Target, a gingipain domain-containing protein from Archaea: MYTKEEAKKVIEFALSMGGKTATVIIDDSLWPFKTEMTLTKCDPWWDSGGNLRTNPRYNIDWDTRDTTTGTILAMGSFDFNDLEDGAEKLARQINESKAYLFMGGVAVSSPCSTER

Starting binder, a 94-residue minibinder: MSAEKQVKVFVRFLELLLVLPKDPNQKLEIIEPDGDEKAEFEKKGDRATLKVYVNGKLVVDVVDEDDEFNLKVEDDDVKEELEKYKKIYEKIKQ

This is the structural model for those sequences.
Amino acid sequence: MYTKEEAKKVIEFALSMGGKTATVIIDDSLWPFKTEMTLTKCDPWWDSGGNLRTNPRYNIDWDTRDTTTGTILAMGSFDFNDLEDGAEKLARQINESKAYLFMGGVAVSSPCSTER
Amino acid sequence: MSAEKQVKVFVRFLELLLVLPKDPNQKLEIIEPDGDEKAEFEKKGDRATLKVYVNGKLVVDVVDEDDEFNLKVEDDDVKEELEKYKKIYEKIKQ
């Protein structure tokens, strides 16, 4: 599970090479799941009024897939400008998706009753 | 890849080791847009690695396991600089 501080350090590591994009893979050995995140430095853009916009500065797209089938089990996308905001969003979205998937896999403590 | 970038990636790697828990395992991969440069971080339990490639050639290879921190760097000047940060990290890790 990611804290905000952990997420911030992951983002900082991803930015350390200075490239436009960086891919982050979280492989949890306890699960047949793999989370892939792509951090992108966004280009400036021109709005419909002809104004140059420099927001958002960054985007993170992520998905969690079943490693056997490749099926997407969870996914998200968000923009941010400030590293603290990005770290908070990343930590929240990853933790919520893992808790949901983990609870689905673990909260079935009486599996004999699921299919009868 | 510049010496400055190799130092920066290594410092960020050390910061990850100070903040990330032993569980779960994690793997981070950074690829430049043209794919000529790559950095791979992996943490599995008490073992952590950083591998930095330039055109497929491994230029920085770090393995931190069981209180042994092994650092292999192609460029001797870069290695000397990384050793300074390694010493700081080892003091903080206490």

The site lies at the N-terminal end of the target sequence: a helix carrying E5, E6, K9, V10, E12, F13, A14 and S16, a loop through M17 to G19, and a strand from T21 to D28. The binder lays its first helix against the target helix and pairs its first strand with the target strand. All structures and binding effects here come from computation, not measurement.

For binding to the target, E15S is predicted to be very harmful. Binder E15, on the first helix, packs against target K9 and forms a salt bridge with it, although it also sits near the like charge of target E12. The mutant has no reliable pose. Serine is short and neutral, so the likely reading is that the pairing with K9 is worth more than any relief from repulsion. The starting design remains the running best.

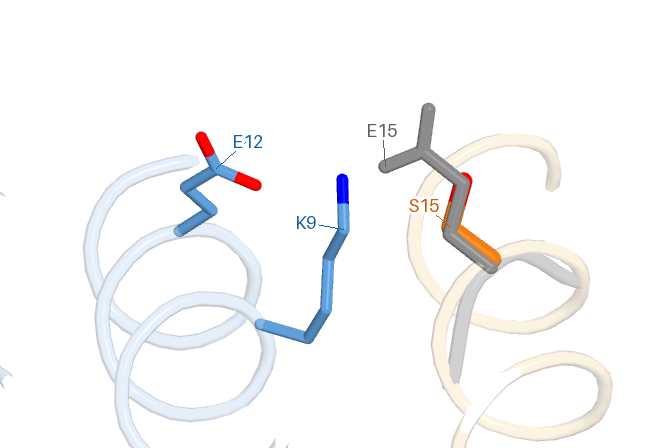
E15S laid onto the earlier design's pose beside target K9 and E12, with the old side chain gray, the new one orange and target residues blue. Here and below, any dashes link polar atoms that lie close in one sampled model; a bond that most other predictions lack is treated as absent in the text.

Applied to the running best, E29R, K38R and K57E together strongly favor predicted binding. Binder E29, on the first strand, makes a backbone hydrogen bond with target T23. R29 instead pairs with target I25, packs on it and forms a salt bridge with target D27, so the strand pairing has shifted by two residues. Binder N25 gains a backbone bond to target S29 and packing on L30, and binder F13 meets target F13. Binder K5 lets go of target M17, and binder P24 of target D28.

Position 38 only grazes target M17 before and after, and position 57 has no steady contact. A positive charge beside an acidic stretch of the target makes R29 the plausible driver, but it is not tested alone. All three mutations are carried forward.

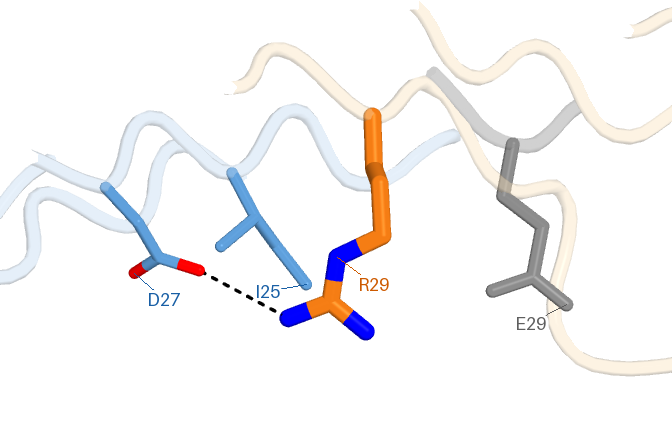
E29R with target I25 and D27, the old binder laid onto the new pose.

V9A, P21E and F41L, evaluated together, hurt predicted binding badly. Binder V9, on the first helix, packs against target F13, S16 and M17, and binder F41, on the second strand, also rests on target F13. Binder P21 is a loop residue that just brushes target E6. No dependable complex emerges. Two mutations shrink the nonpolar cover over target F13 and the third puts an acid near an acid, so any of them could be responsible.

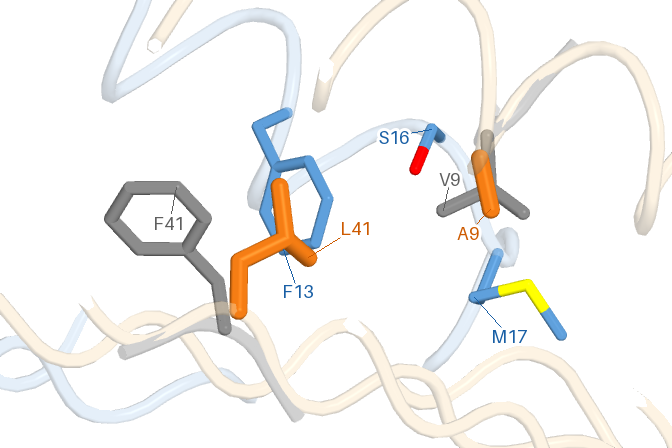
V9A and F41L laid onto the earlier design's pose, with target F13, S16 and M17.

Carrying L28R, the binder is probably much weaker than the running best. Binder L28, on the first strand, makes only light contact with target Y2, V10, V24, I25 and I26, but these neighbors are largely nonpolar. The arginine mutant cannot be placed with confidence. A long, charged side chain presumably fits poorly here, even though arginine is accepted at the next position along the strand.

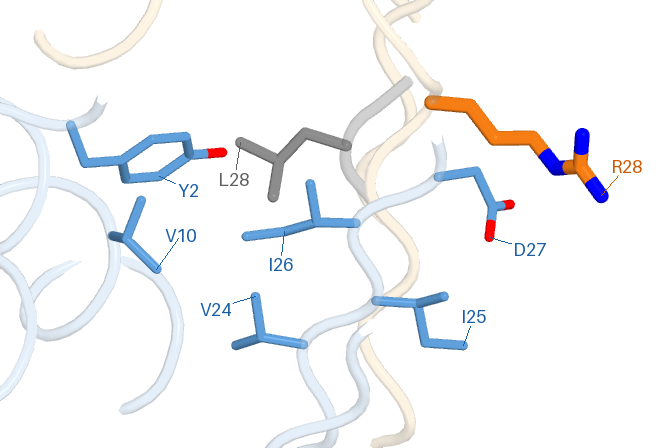
L28R laid onto the earlier design's pose, with target Y2, V10, V24, I25, I26 and D27.

The combination of L16Y, R29K and I31S is computed to be very harmful to binding. Binder L16 sits against K9, V10 and F13 on the target helix. Binder R29 and I31 hold the strand pairing through backbone bonds to target I25 and T23, and R29 also reaches target D27. The model finds no settled pose. Tyrosine may crowd the helix contact, lysine keeps the charge but loses arginine's broad hydrogen-bonding tip, and serine favors a strand less than isoleucine does. Their effects cannot be separated.

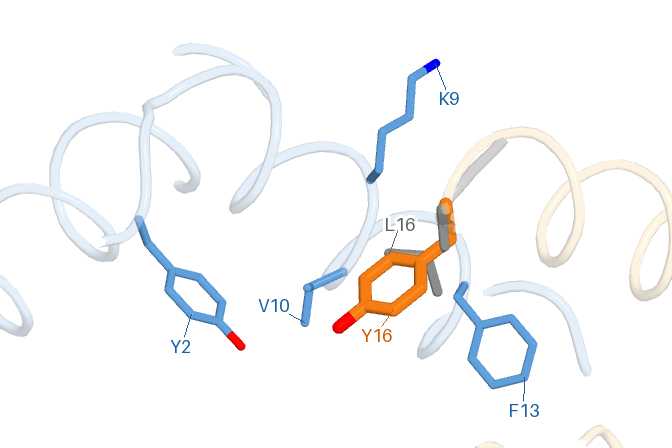
L16Y laid onto the earlier design's pose, with target Y2, K9, V10 and F13.

Applied to the running best, N25D, R29Q and F41I strongly disfavor binding in the prediction. Binder N25, in the loop before the first strand, hydrogen-bonds to target S29 and packs on L30. Aspartate would bring a negative charge near target D27 and D28, just as glutamine at 29 removes the salt bridge to D27. Isoleucine at 41 takes an aromatic ring away from target F13. With three suspects and no trustworthy pose, the cause stays open.

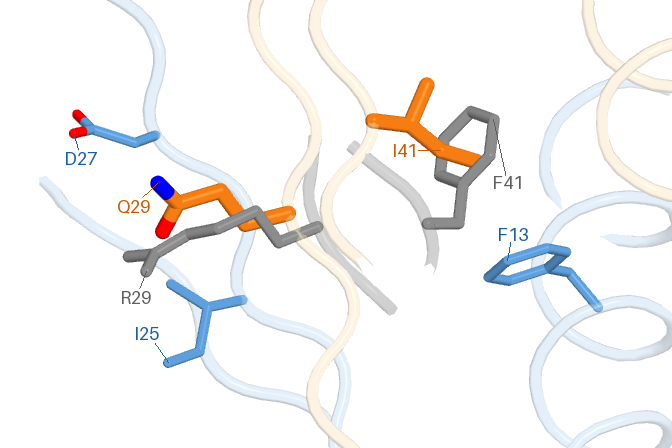
R29Q and F41I with target F13, I25 and D27.

Evaluated alone, F41W hurts modelled binding severely. Binder F41 packs on target F13, and tryptophan keeps the aromatic character while adding bulk, yet the mutant has no well-defined pose. The space seems fitted to phenylalanine. The mutants with leucine or isoleucine here are consistent with that idea, although both carry other mutations.

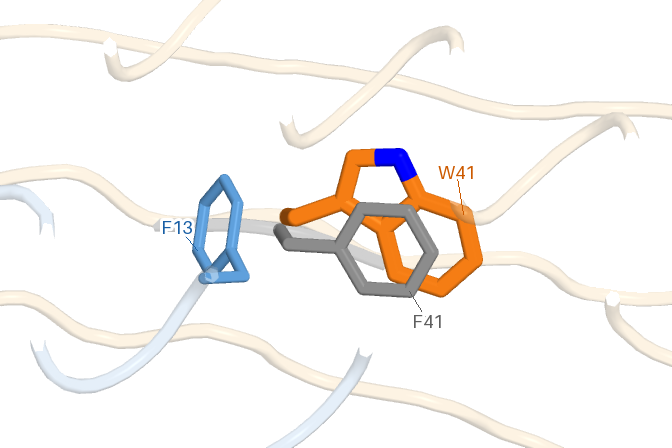
F41W laid onto the earlier design's pose, with target F13.

With M1D, Q26Y and I30M, the binder is expected to be far weaker than the running best. Binder position 1 has no steady contact either way. On the first strand, binder Q26 packs on target I26, whereas Y26 merely skims target Y2. Binder I30 packs on target V10, F13, A14 and V24, and M30 keeps only A14.

Binder L28 gains packing on target V24, but the backbone bond from binder N25 to target S29 and the salt bridge from binder R29 to target D27 both go. Branched isoleucine may fill the groove between the target's helix and strand better than flexible methionine, though Q26Y could also loosen the pairing.

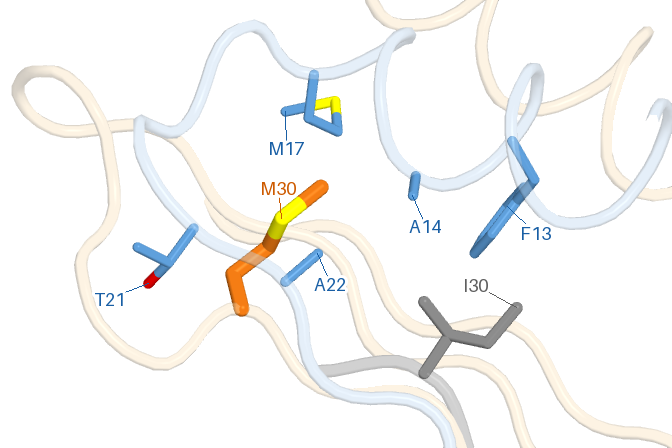
I30M with target F13, A14, M17, T21 and A22, the old binder laid onto the new pose.

For binding to the target, K8S is predicted to be strongly detrimental. Binder K8, on the first helix, has only a glancing contact with target S16, yet the serine mutant has no credible pose. The contacts do not explain a loss this large. Serine's weaker preference for helices is one possibility.

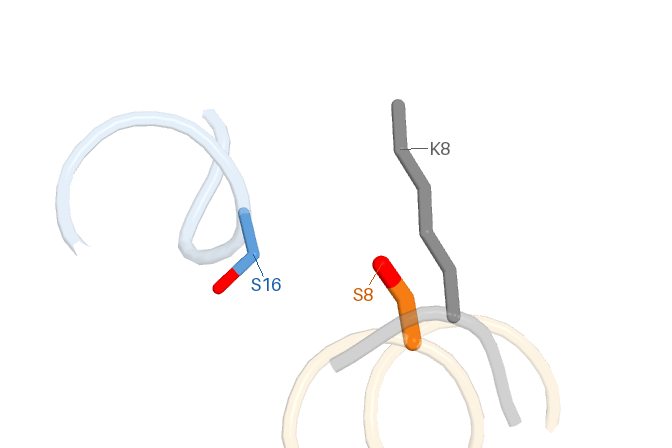
K8S with target S16.

Applied to the running best, V19K heavily disfavors computed binding. Binder V19, at the end of the first helix, packs against target E5, E6 and K9. The two glutamates might seem to invite a lysine, but target K9 is there too, and the mutant does not settle into a clear pose. The position probably needs compact packing against the stems of these side chains more than it needs a charge.

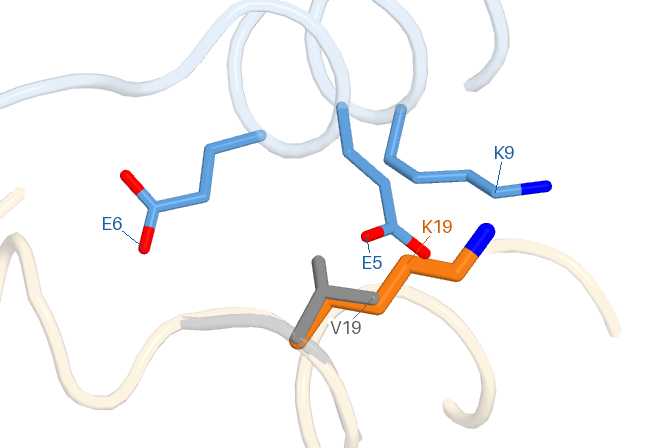
V19K laid onto the earlier design's pose, with target E5, E6 and K9.

Binding is evaluated for E32A, which is predicted to help greatly. Binder E32, on the first strand, packs on target M17 and hydrogen-bonds to the backbone of target G19. Alanine gives up that bond but keeps the packing. Binder K5 regains both its packing on target M17 and its hydrogen bond to that residue's backbone, and binder D34 now packs on M17 too. A small, uncharged side chain seems to let the binder close around the methionine, which would outweigh the lost bond. E32A joins the running best.

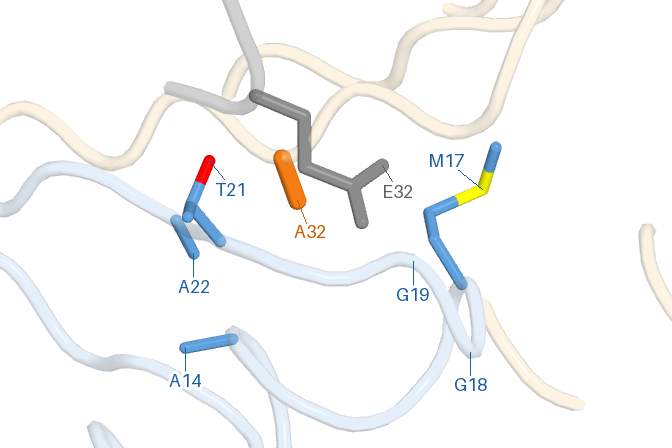
E32A with target A14, M17, G18, G19, T21 and A22.

Carrying L50F, the binder is probably no different in strength from the running best. Binder position 50, on the third strand, packs on target F13 as either leucine or phenylalanine. Binder A32 picks up contact with target A14, with no clear benefit. There appears to be room for the ring but little to gain from it, and L50 stays.

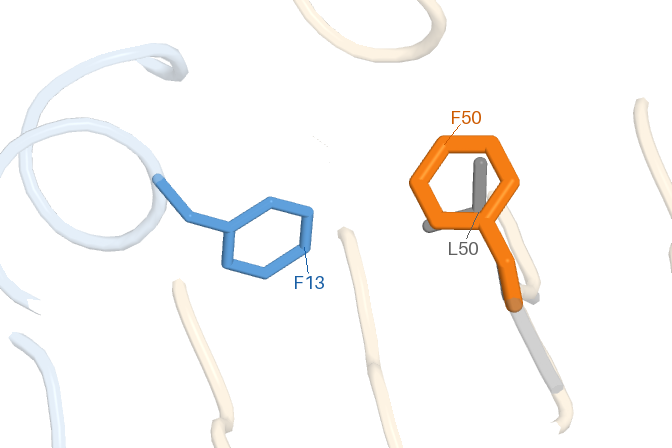
L50F with target F13.

Together, K5L, R12Y and L50I are predicted to be very harmful to binding. Binder K5 packs on target M17 and bonds to its backbone, a bond that a leucine side chain cannot make. Binder R12 lies across target E12, F13 and S16 and forms a salt bridge with E12, despite the like charge of target K9 nearby. Tyrosine cannot replace that charge pairing. Isoleucine at 50 changes the shape offered to target F13. The mutant has no reliable pose, and no single mutation can be blamed.

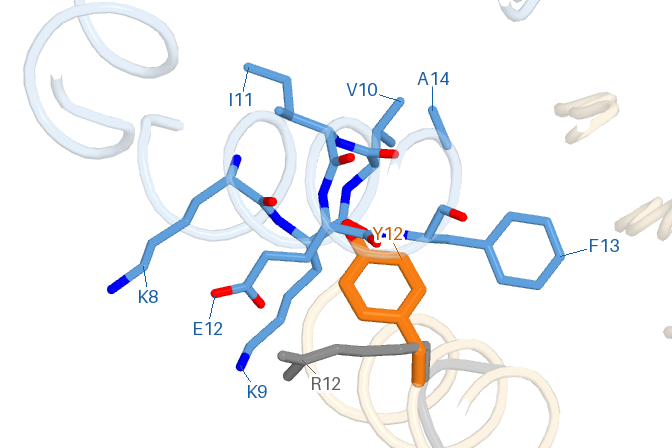
R12Y laid onto the earlier design's pose, with target K8, K9, V10, I11, E12, F13 and A14.

Applied to the running best, K5W strongly disfavors predicted binding. Tryptophan still packs on target M17, but its hydrogen bond goes to the backbone of target S16 instead of M17. Binder M1 and V9 lose their packing on target M17, binder L20 leaves target E6, and binder D23 comes near the like charge of target D28. New packing of binder L28 on target I26 and binder I30 on target M17 does not compensate. The bulky ring probably displaces the binder's helix, where slender lysine lets it lie close.

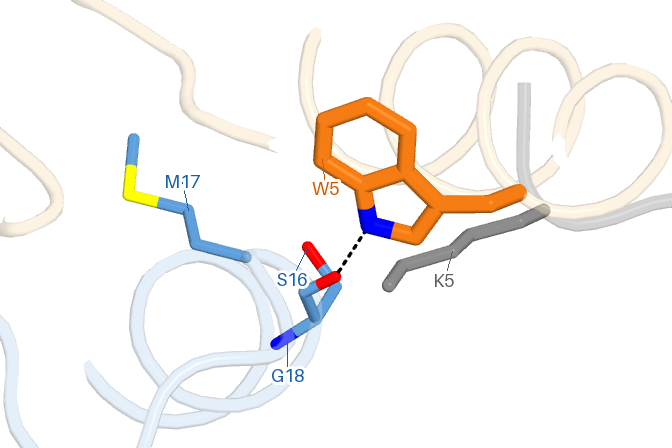
K5W with target S16, M17 and G18.

Evaluated for binding, P24Y hurts considerably in the model. Binder P24, in the loop leading to the first strand, hardly meets target S29, and the tyrosine mutant cannot be posed with confidence. That slight contact does not account for the result. Proline restricts the backbone, so it may hold the loop in the shape that presents binder N25 and the strand to the target.

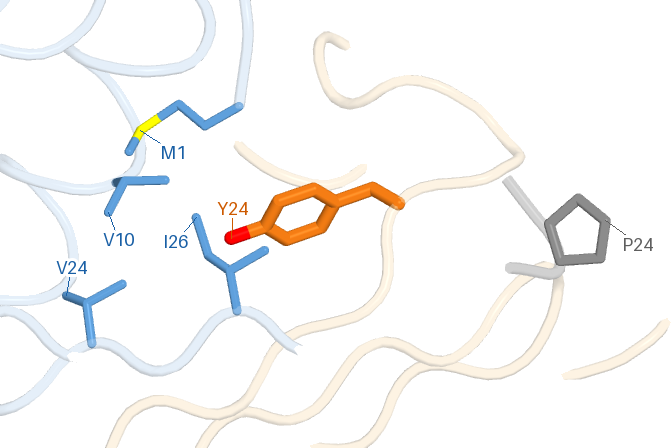
P24Y laid onto the earlier design's pose, with target M1, V10, V24 and I26.

Carrying E37T, the binder is probably weaker than the running best, though the drop is less severe than the other losses. Binder position 37, on the second strand, only grazes target M17 with either side chain. Elsewhere, binder M1 loses its packing on target M17 and binder K5 loses its bond to that residue's backbone. The effect looks indirect, and the contacts at 37 do not show how it arises.

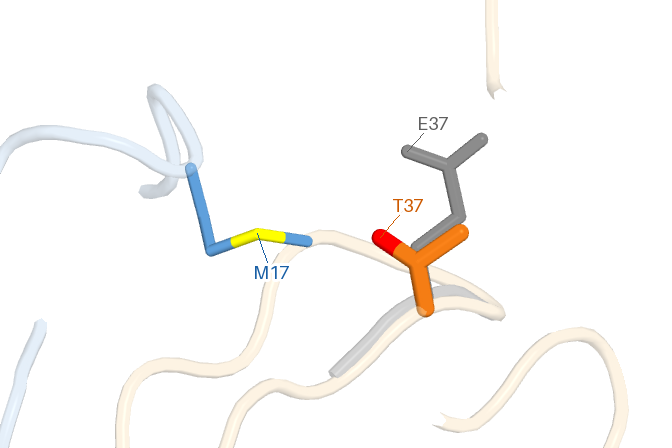
E37T with target M17.

The best design overall carries E29R, E32A, K38R and K57E. It is predicted to bind far better than the start, and its modelled interface is a confident one.

Final binder: MSAEKQVKVFVRFLELLLVLPKDPNQKLRIIAPDGDERAEFEKKGDRATLKVYVNGELVVDVVDEDDEFNLKVEDDDVKEELEKYKKIYEKIKQ

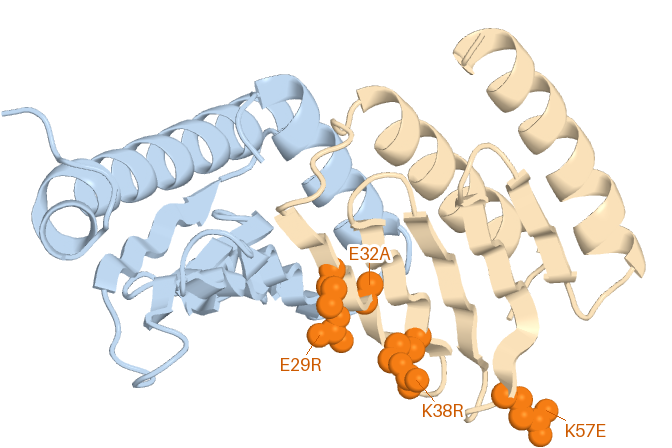
The whole final complex, with the target pale blue, the binder pale orange and the side chains that differ from the start as orange spheres.

The predictions favor a binder that covers target F13 and M17 with well-fitted nonpolar side chains. Binder V9, F13, L16, I30, F41 and L50 surround target F13. Position 50 accepts leucine or phenylalanine, while 41 does best with phenylalanine among the residues tried. Around target M17, the models prefer a small residue at binder 32 and a lysine at 5 that can reach the target backbone. Along the target helix, binder E15 pairs with target K9, binder R12 pairs with target E12, and binder V19 supplies compact packing.

On the strand, the favored arrangement pairs the backbones of binder K27, R29 and I31 with target D27, I25 and T23, with binder N25 holding target S29. Arginine at 29 comes with that arrangement, although its salt bridge to target D27 is not a steady contact in the final model. The predictions argue against a positive charge at binder 19 or 28, tryptophan at 5 or 41, and serine in place of E15. They also warn against treating light contacts as free to change, since K8S, P24Y and E37T each weaken computed binding.